Antibody variants against DNA-directed RNA polymerase subunit H

The target is DNA-directed RNA polymerase subunit H from unclassified Candidatus Micrarchaeota: MVGKGFKHFLLPRVELEKNPEAILKKLKLDSVKRLPRVKAEDPSLEGIECKPGDMVRVENKNPVTGLKEEYYRVVVE

The starting antibody Fv (chains numbered sequentially, with H: for heavy, L: for light and no prefix for the target): VH: QVQLVQSGAEVKKPGASVKVSCKAFGYTYTDFIIHWVRQAPGQGLEWVGWIKLSSGKARYAQKFQGRVTMTRDTSISTAYMELSRLRSDDTAVYYCARNLDRDASAPFGYWGQGTMVTVSS VL: DIQMTQSPSSVSASVGDRVTIACQASQSIDDYLNWYQQRPGKAPQLLIYKASTLQSGVPSRFSGSGSGTDFTLTINSLQPEDFATYYCQQTDSGDLTFGGGTKLEIK

Backbone model:
Amino acid sequence: MVGKGFKHFLLPRVELEKNPEAILKKLKLDSVKRLPRVKAEDPSLEGIECKPGDMVRVENKNPVTGLKEEYYRVVVE
Amino acid sequence: QVQLVQSGAEVKKPGASVKVSCKAFGYTYTDFIIHWVRQAPGQGLEWVGWIKLSSGKARYAQKFQGRVTMTRDTSISTAYMELSRLRSDDTAVYYCARNLDRDASAPFGYWGQGTMVTVSS
Amino acid sequence: DIQMTQSPSSVSASVGDRVTIACQASQSIDDYLNWYQQRPGKAPQLLIYKASTLQSGVPSRFSGSGSGTDFTLTINSLQPEDFATYYCQQTDSGDLTFGGGTKLEIK
């Protein structure tokens, strides 16, 4: 993955996951359908050409601690 | 092989509009974002905005809000940038560029050849 | 917007020299920093992305370093084809912005 999504004010940074099968293995899931969902029109996906079924990685920084937290979502309509 | 081919040079008077085209080859057109970047003679690069080719939604740099419109025609794999109310300091080469990935924050890996727009009275 | 300041604005050097070009961001951009090369009359070409990753086909004499606000492009053993203008670009947030450029000229 060569790019990271735009950082939006009050929105988390989101990136397309280019190797979803490696992530499914890491998370011990058999399908992207088991992931929490995000709509393709969600404002956090503004700078990404998403398609239904894409896996995205969501990054938040805790504003108090500065620690990064990463989650995975599947794009839906 | 990815290729972006732009329309030819334009000469315009102050107050007019110009519309530059960028035709894409060698990839699935609606999968990627197209950026527009300009360069005044002897000057640096200036980002104008991007357009999502699947939806036609665009984001414009704040400097160009209200004067620029980006559109596309997916049937001919072509993106357009229109700049209105031209003034002499809009004289520049206008480039289209595509990200390496489907993400607008990815580096610009493919560039058109540039279109010279000259604004003179 | 994030301002990108390049220095020097121009540099004269000889074939075989080592050249260093600096780029400074007005706020932290982590590693979301790209470098482009532009030869006269040509479109820019990607050299380095994510501060230090060489694009495919770029000679190993080019290297990038830095994170946060201070970044460096280094050319080891300058070659005749390296005389061009170099631009940094941030893609971290806001409007995408380029540095003002560094023109590398033959001495």

Every structure here, like every gain, loss or lack of change in binding, is a computational estimate rather than a measurement.

1. What does H:D103M do in CDR-H3? It is predicted to improve binding over the start. H:Asp103 only grazes the target around Glu15 and Ile48, whereas methionine packs against Glu15, Leu16 and Ile48. A long, uncharged side chain probably suits this partly hydrophobic patch better than a short acid beside a glutamate. This candidate becomes the running best.

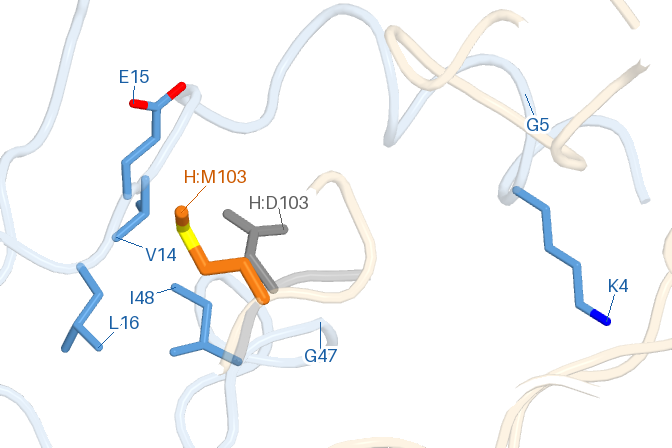
H:D103M near Glu15, Leu16 and Ile48, with the old side chain gray, the new one orange and target residues blue. The close-ups each come from a single predicted structure, whose polar contacts are dashed; the text counts only contacts that most of the models share.

2. How do H:D31R in CDR-H1 and L:Y32V in CDR-L1 fare together? The pair is expected to hurt badly and is dropped. In the running best, H:Asp31 forms a salt bridge with Lys51, while L:Tyr32 rests against Arg13 and hydrogen-bonds to Glu15. The candidate has no reliable modelled pose, but arginine would plausibly repel Lys51, and valine offers neither a ring nor a hydroxyl.

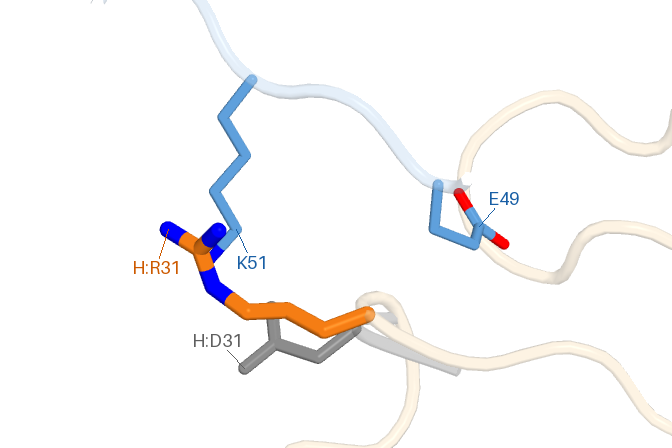
H:D31R near Glu49 and Lys51, overlaid on the earlier design's pose.

3. What about H:F32H in CDR-H1 with H:L53T in CDR-H2? This combination is predicted to be beneficial, and both mutations join the running best. H:Leu53 hydrogen-bonds to Glu49 through its backbone alone; threonine keeps that bond and adds another from its hydroxyl. H:His32, like the phenylalanine before it, only brushes Glu49. The added bond is a likely explanation, though the two effects cannot be separated.

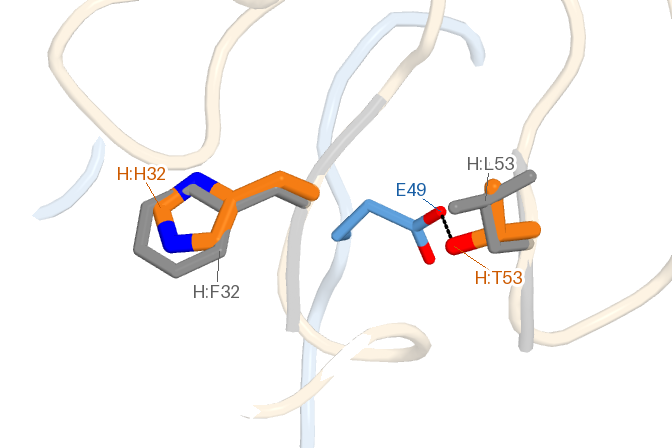
H:L53T and H:F32H beside Glu49.

4. How does CDR-H2 respond to H:S54K and H:R59H? They are predicted to impair binding, so neither is kept. H:Lys54 retains the backbone hydrogen bond to Glu49 but lacks the one from serine's hydroxyl. H:Arg59 has a salt bridge with Glu46, which the shorter, mostly uncharged histidine scarcely reaches. H:Ile33 also loses its packing against Gly47.

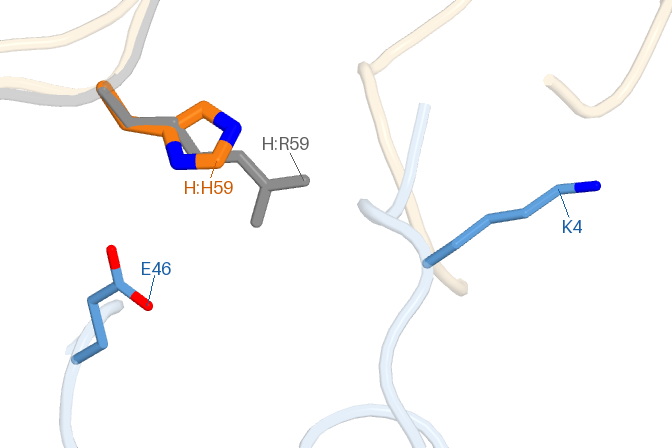
H:R59H with the target's Lys4 and Glu46.

5. What if H:S54K is paired with H:K52Y in the same loop? The result is predicted to be strongly deleterious, and the running best stands. H:Lys52 normally lies against Glu49 and donates hydrogen bonds to the backbone of Glu46 and Ile48, while the H:Ser54 hydroxyl engages Glu49. The candidate cannot be placed with confidence, but a rigid tyrosine seems a poor substitute for a flexible amine that reaches both carbonyls.

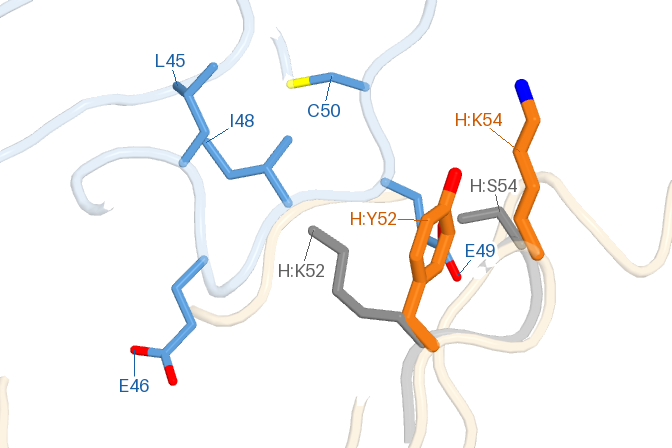
H:K52Y and H:S54K near Glu46, Ile48 and Glu49, overlaid on the earlier design's pose.

6. What follows from H:T53L with H:M103T? These mutations are expected to hurt and are set aside. Returning to H:Leu53 removes the side-chain hydrogen bond to Glu49. H:Thr103 merely skims Leu16, Gly47 and Ile48, apparently too short to pack as methionine does. H:Arg102 gains packing against Glu49, which does not seem to make up for the losses.

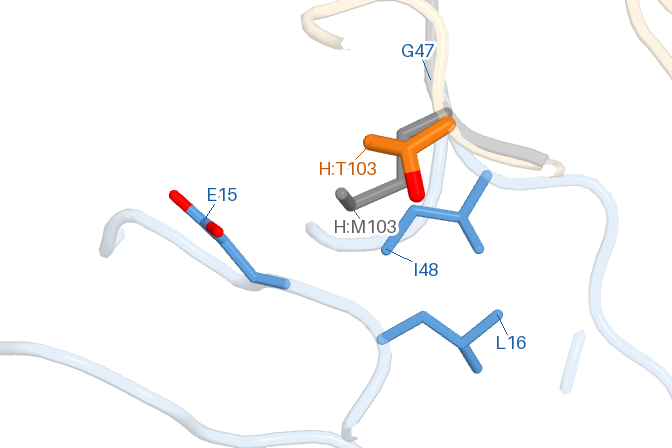
H:M103T beside Glu15, Leu16, Gly47 and Ile48.

7. Do H:H32K and H:S54T change the picture? They are predicted to impair binding severely and are not carried forward. The contacts do not explain this. H:Lys32 stays at the fringe of Glu49, as histidine does, and H:Thr54 keeps serine's hydrogen bonds to Glu49 while adding packing there, as does H:Arg102. A fuller set of contacts need not mean a better design.

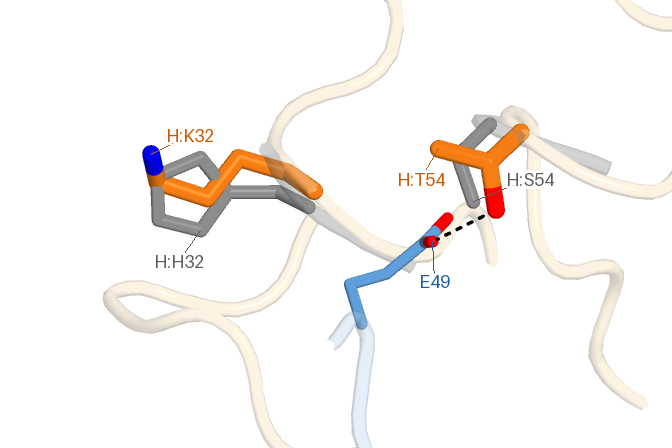
H:S54T and H:H32K around Glu49.

8. What happens with H:R59K in CDR-H2 and H:R102Y in CDR-H3? The pair is expected to hurt greatly, leaving the running best unchanged. In that design, H:Arg59 pairs with Glu46, and H:Arg102 packs against Leu16, forms a salt bridge with Asp54 and hydrogen-bonds to the Glu49 backbone through both its backbone and its side chain. No dependable pose emerges for the candidate, but tyrosine cannot supply the charge that complements Asp54.

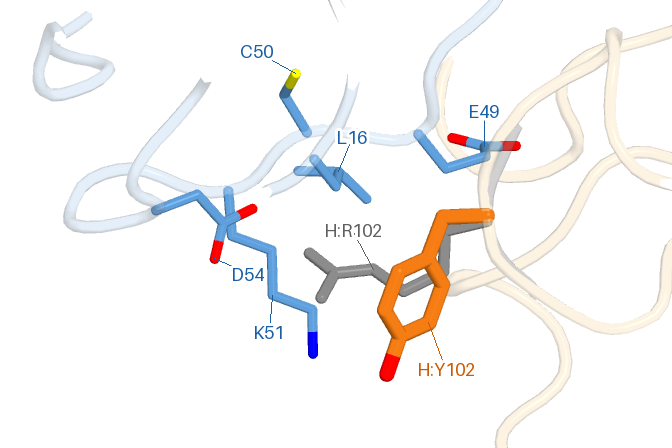
H:R102Y near Leu16, Glu49 and Asp54, overlaid on the earlier design's pose.

9. And H:K52Y together with H:R102M? A strongly deleterious effect is predicted, and both are discarded. The pose is too uncertain to read new contacts from. Methionine might preserve arginine's packing against Leu16, but not its salt bridge with Asp54, and the lysine amine that holds the Glu46 and Ile48 backbone is gone too. Removing two positive charges from beside this acidic surface is a plausible cause.

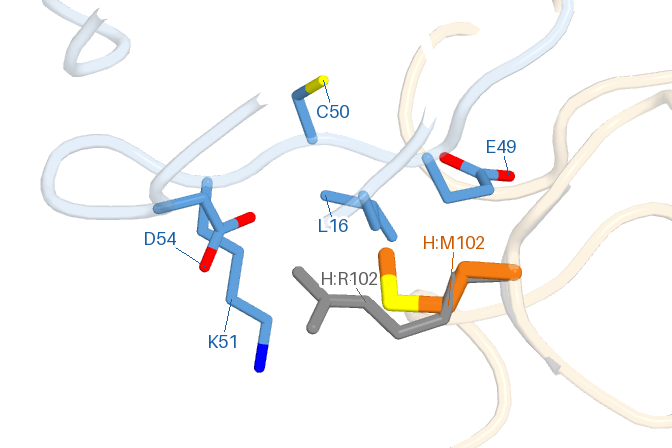
H:R102M near Leu16, Glu49 and Asp54, overlaid on the earlier design's pose.

10. Where do H:T30D in CDR-H1 and H:A104V in CDR-H3 lead? They are predicted to impair binding and are left behind. Locally little changes: either residue at H:30 hardly meets Glu49, and valine keeps alanine's backbone hydrogen bond and packing with Gly47. Elsewhere, H:Ile33 and H:Trp50 lose their packing against Gly47, and H:Thr53 loses its side-chain bond to Glu49, although new packing appears at Lys18, Glu49 and Lys51. The bulkier valine may nudge the target loop out of position.

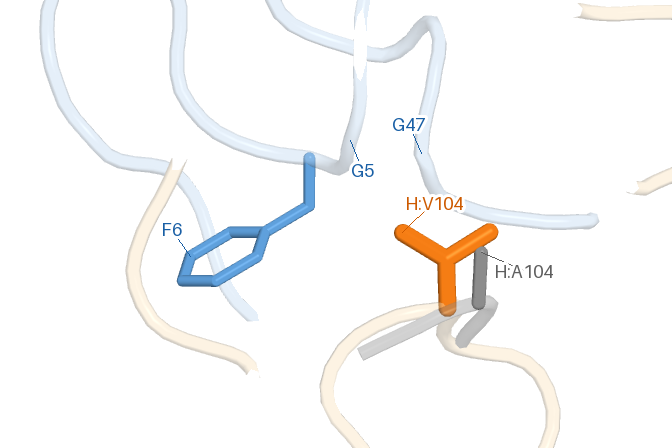
H:A104V with the target's Gly5, Phe6 and Gly47.

11. What is the effect of H:M103V plus L:D30N in CDR-L1? This candidate is expected to hurt binding substantially, so the running best holds. Valine still packs against Ile48 but gives up methionine's packing with Glu15 and Leu16, suggesting that hydrophobicity without reach is insufficient. Meanwhile, the salt bridge from L:Asp30 to Lys68 fades to a glancing contact with neutral asparagine. Either loss could matter.

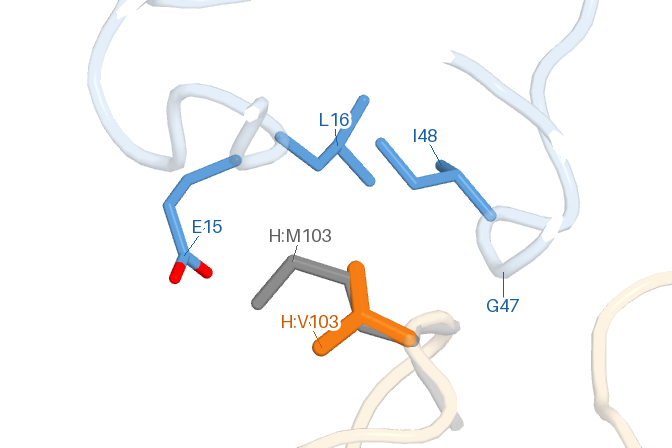
H:M103V beside Glu15, Leu16 and Ile48.

12. How do H:H32N and H:T53S compare with the running best? They are predicted to be highly deleterious, and neither stays. Although serine has a hydroxyl, H:Ser53 keeps only the backbone bond to Glu49; threonine's methyl group may help orient its hydroxyl. H:Asn32 remains as marginal to Glu49 as histidine, and H:Arg102 gains packing there. These small shifts do not fully account for so large a drop.

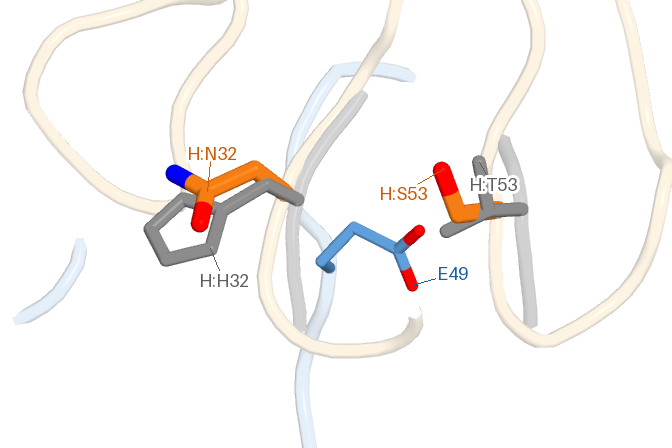
H:T53S and H:H32N next to Glu49.

13. What does L:Y32F do on its own? It is predicted to impair binding, so tyrosine remains. Phenylalanine still lies against Arg13 but cannot hydrogen-bond to Glu15. Because the hydroxyl is the only thing removed, this comparison points fairly directly to the value of that bond.

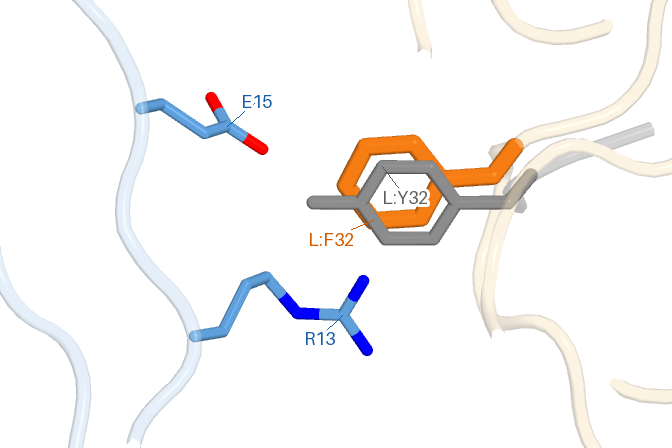
L:Y32F with the target's Arg13 and Glu15.

14. What comes of H:T30P in CDR-H1 and L:D92Y in CDR-L3? The pair is expected to help, and this candidate becomes the running best. L:Tyr92 trades aspartate's salt bridge with Arg13 for packing and a backbone hydrogen bond to the same residue. H:Pro30 has no persistent target contact, where threonine brushes Glu49, and H:Arg102 gains packing against Glu49. An aromatic ring may suit the broad arginine side chain, though proline could also contribute by stiffening its loop.

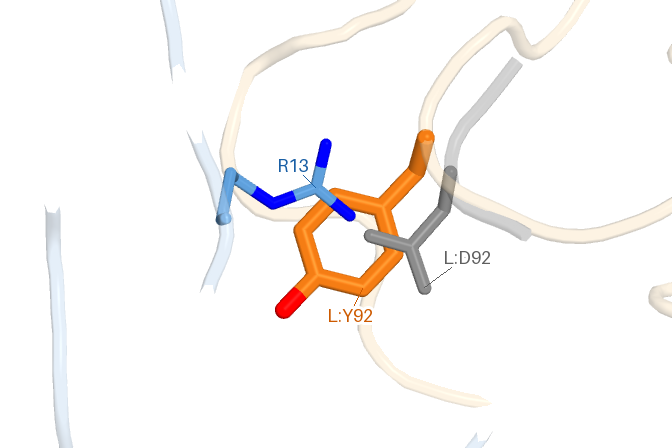
L:D92Y beside the target's Arg13.

15. How do H:I33S in CDR-H1 and H:M103Q play out? They are predicted to impair binding sharply and are rejected. Serine exchanges isoleucine's packing against Gly47 and Glu49 for a hydrogen bond to Glu49. Glutamine still packs with Glu15 and Leu16 and bonds to the Leu16 backbone, but no longer packs against Ile48. Elsewhere, H:Thr53 loses its side-chain bond to Glu49, H:Lys52 gains one to the Leu45 backbone, and the charge of H:Arg102 is no longer close to Lys51. The new polar contacts seem a poor trade for nonpolar packing.

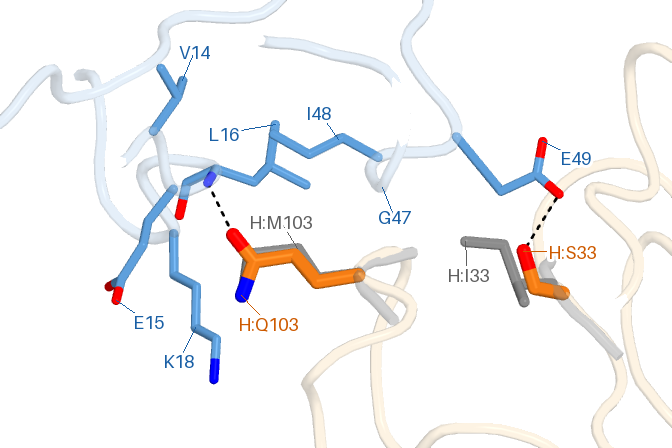
H:M103Q and H:I33S among Glu15, Leu16, Gly47, Ile48 and Glu49.

16. What does L:Y92F do in CDR-L3? It is predicted to be neutral, and the running best keeps its tyrosine. Phenylalanine makes the same backbone hydrogen bond and packing with Arg13. The hydroxyl therefore appears dispensable here, unlike that of L:Tyr32, which has a partner in Glu15.

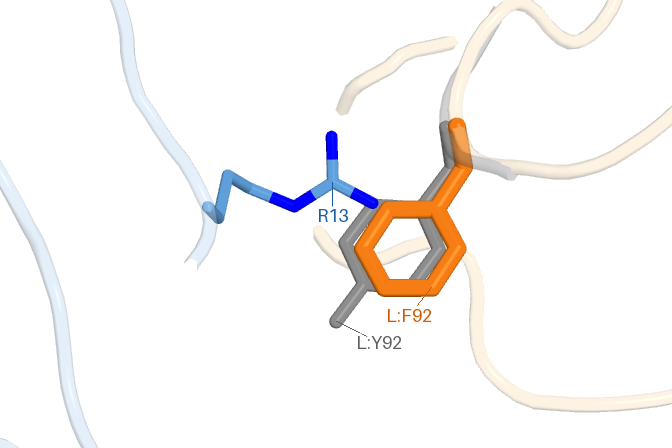
L:Y92F beside the target's Arg13.

The best design overall is candidate 14, which carries H:T30P, H:F32H, H:L53T, H:D103M and L:D92Y. It is predicted to bind far better than the start, and its interface is modelled with confidence.

Its sequence is: VH: QVQLVQSGAEVKKPGASVKVSCKAFGYTYPDHIIHWVRQAPGQGLEWVGWIKTSSGKARYAQKFQGRVTMTRDTSISTAYMELSRLRSDDTAVYYCARNLDRMASAPFGYWGQGTMVTVSS VL: DIQMTQSPSSVSASVGDRVTIACQASQSIDDYLNWYQQRPGKAPQLLIYKASTLQSGVPSRFSGSGSGTDFTLTINSLQPEDFATYYCQQTYSGDLTFGGGTKLEIK

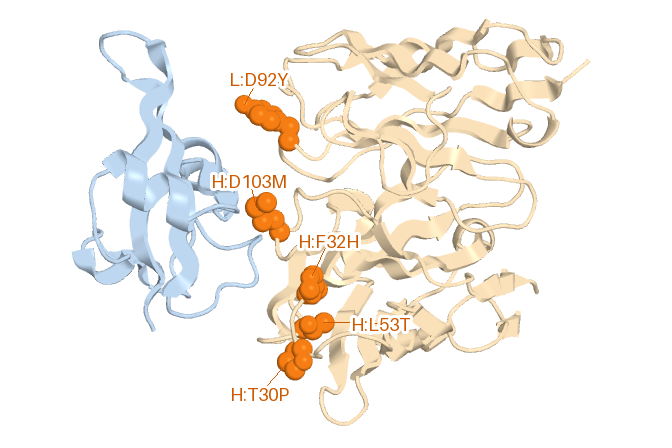
The whole final complex, with the target pale blue, the binder pale orange and side chains that differ from the start as orange spheres.

The predictions favor a binder that grips the target loop from Glu46 to Lys51. Glu49 is the hub, taking hydrogen bonds from the backbones and hydroxyls of H:Thr53 and H:Ser54. Long, positive side chains suit H:52, which reaches the loop's backbone, and H:102, which also pairs with Asp54. H:Ile33, H:Trp50 and a small H:Ala104 fit around Gly47, while the acids H:Asp31 and H:Asp101 meet Lys51 and Lys18.

Along the target strand from Arg13 to Leu16, the predictions favor a long, nonpolar methionine at H:103 that spans Glu15, Leu16 and the loop's Ile48. Arg13 is best met by aromatic rings: tyrosine at L:32, with its bond to Glu15, and either tyrosine or phenylalanine at L:92.

The predictions disfavor shorter or more polar residues at H:103, removing the positive charges at H:52 and H:102, reversing the charge at H:31, adding bulk at H:104 and replacing H:His32 with lysine or asparagine. Even conservative swaps at H:53 and H:54 appear in much poorer candidates. Most of these warnings come from paired mutations, so they apply more firmly to the combinations than to any one residue.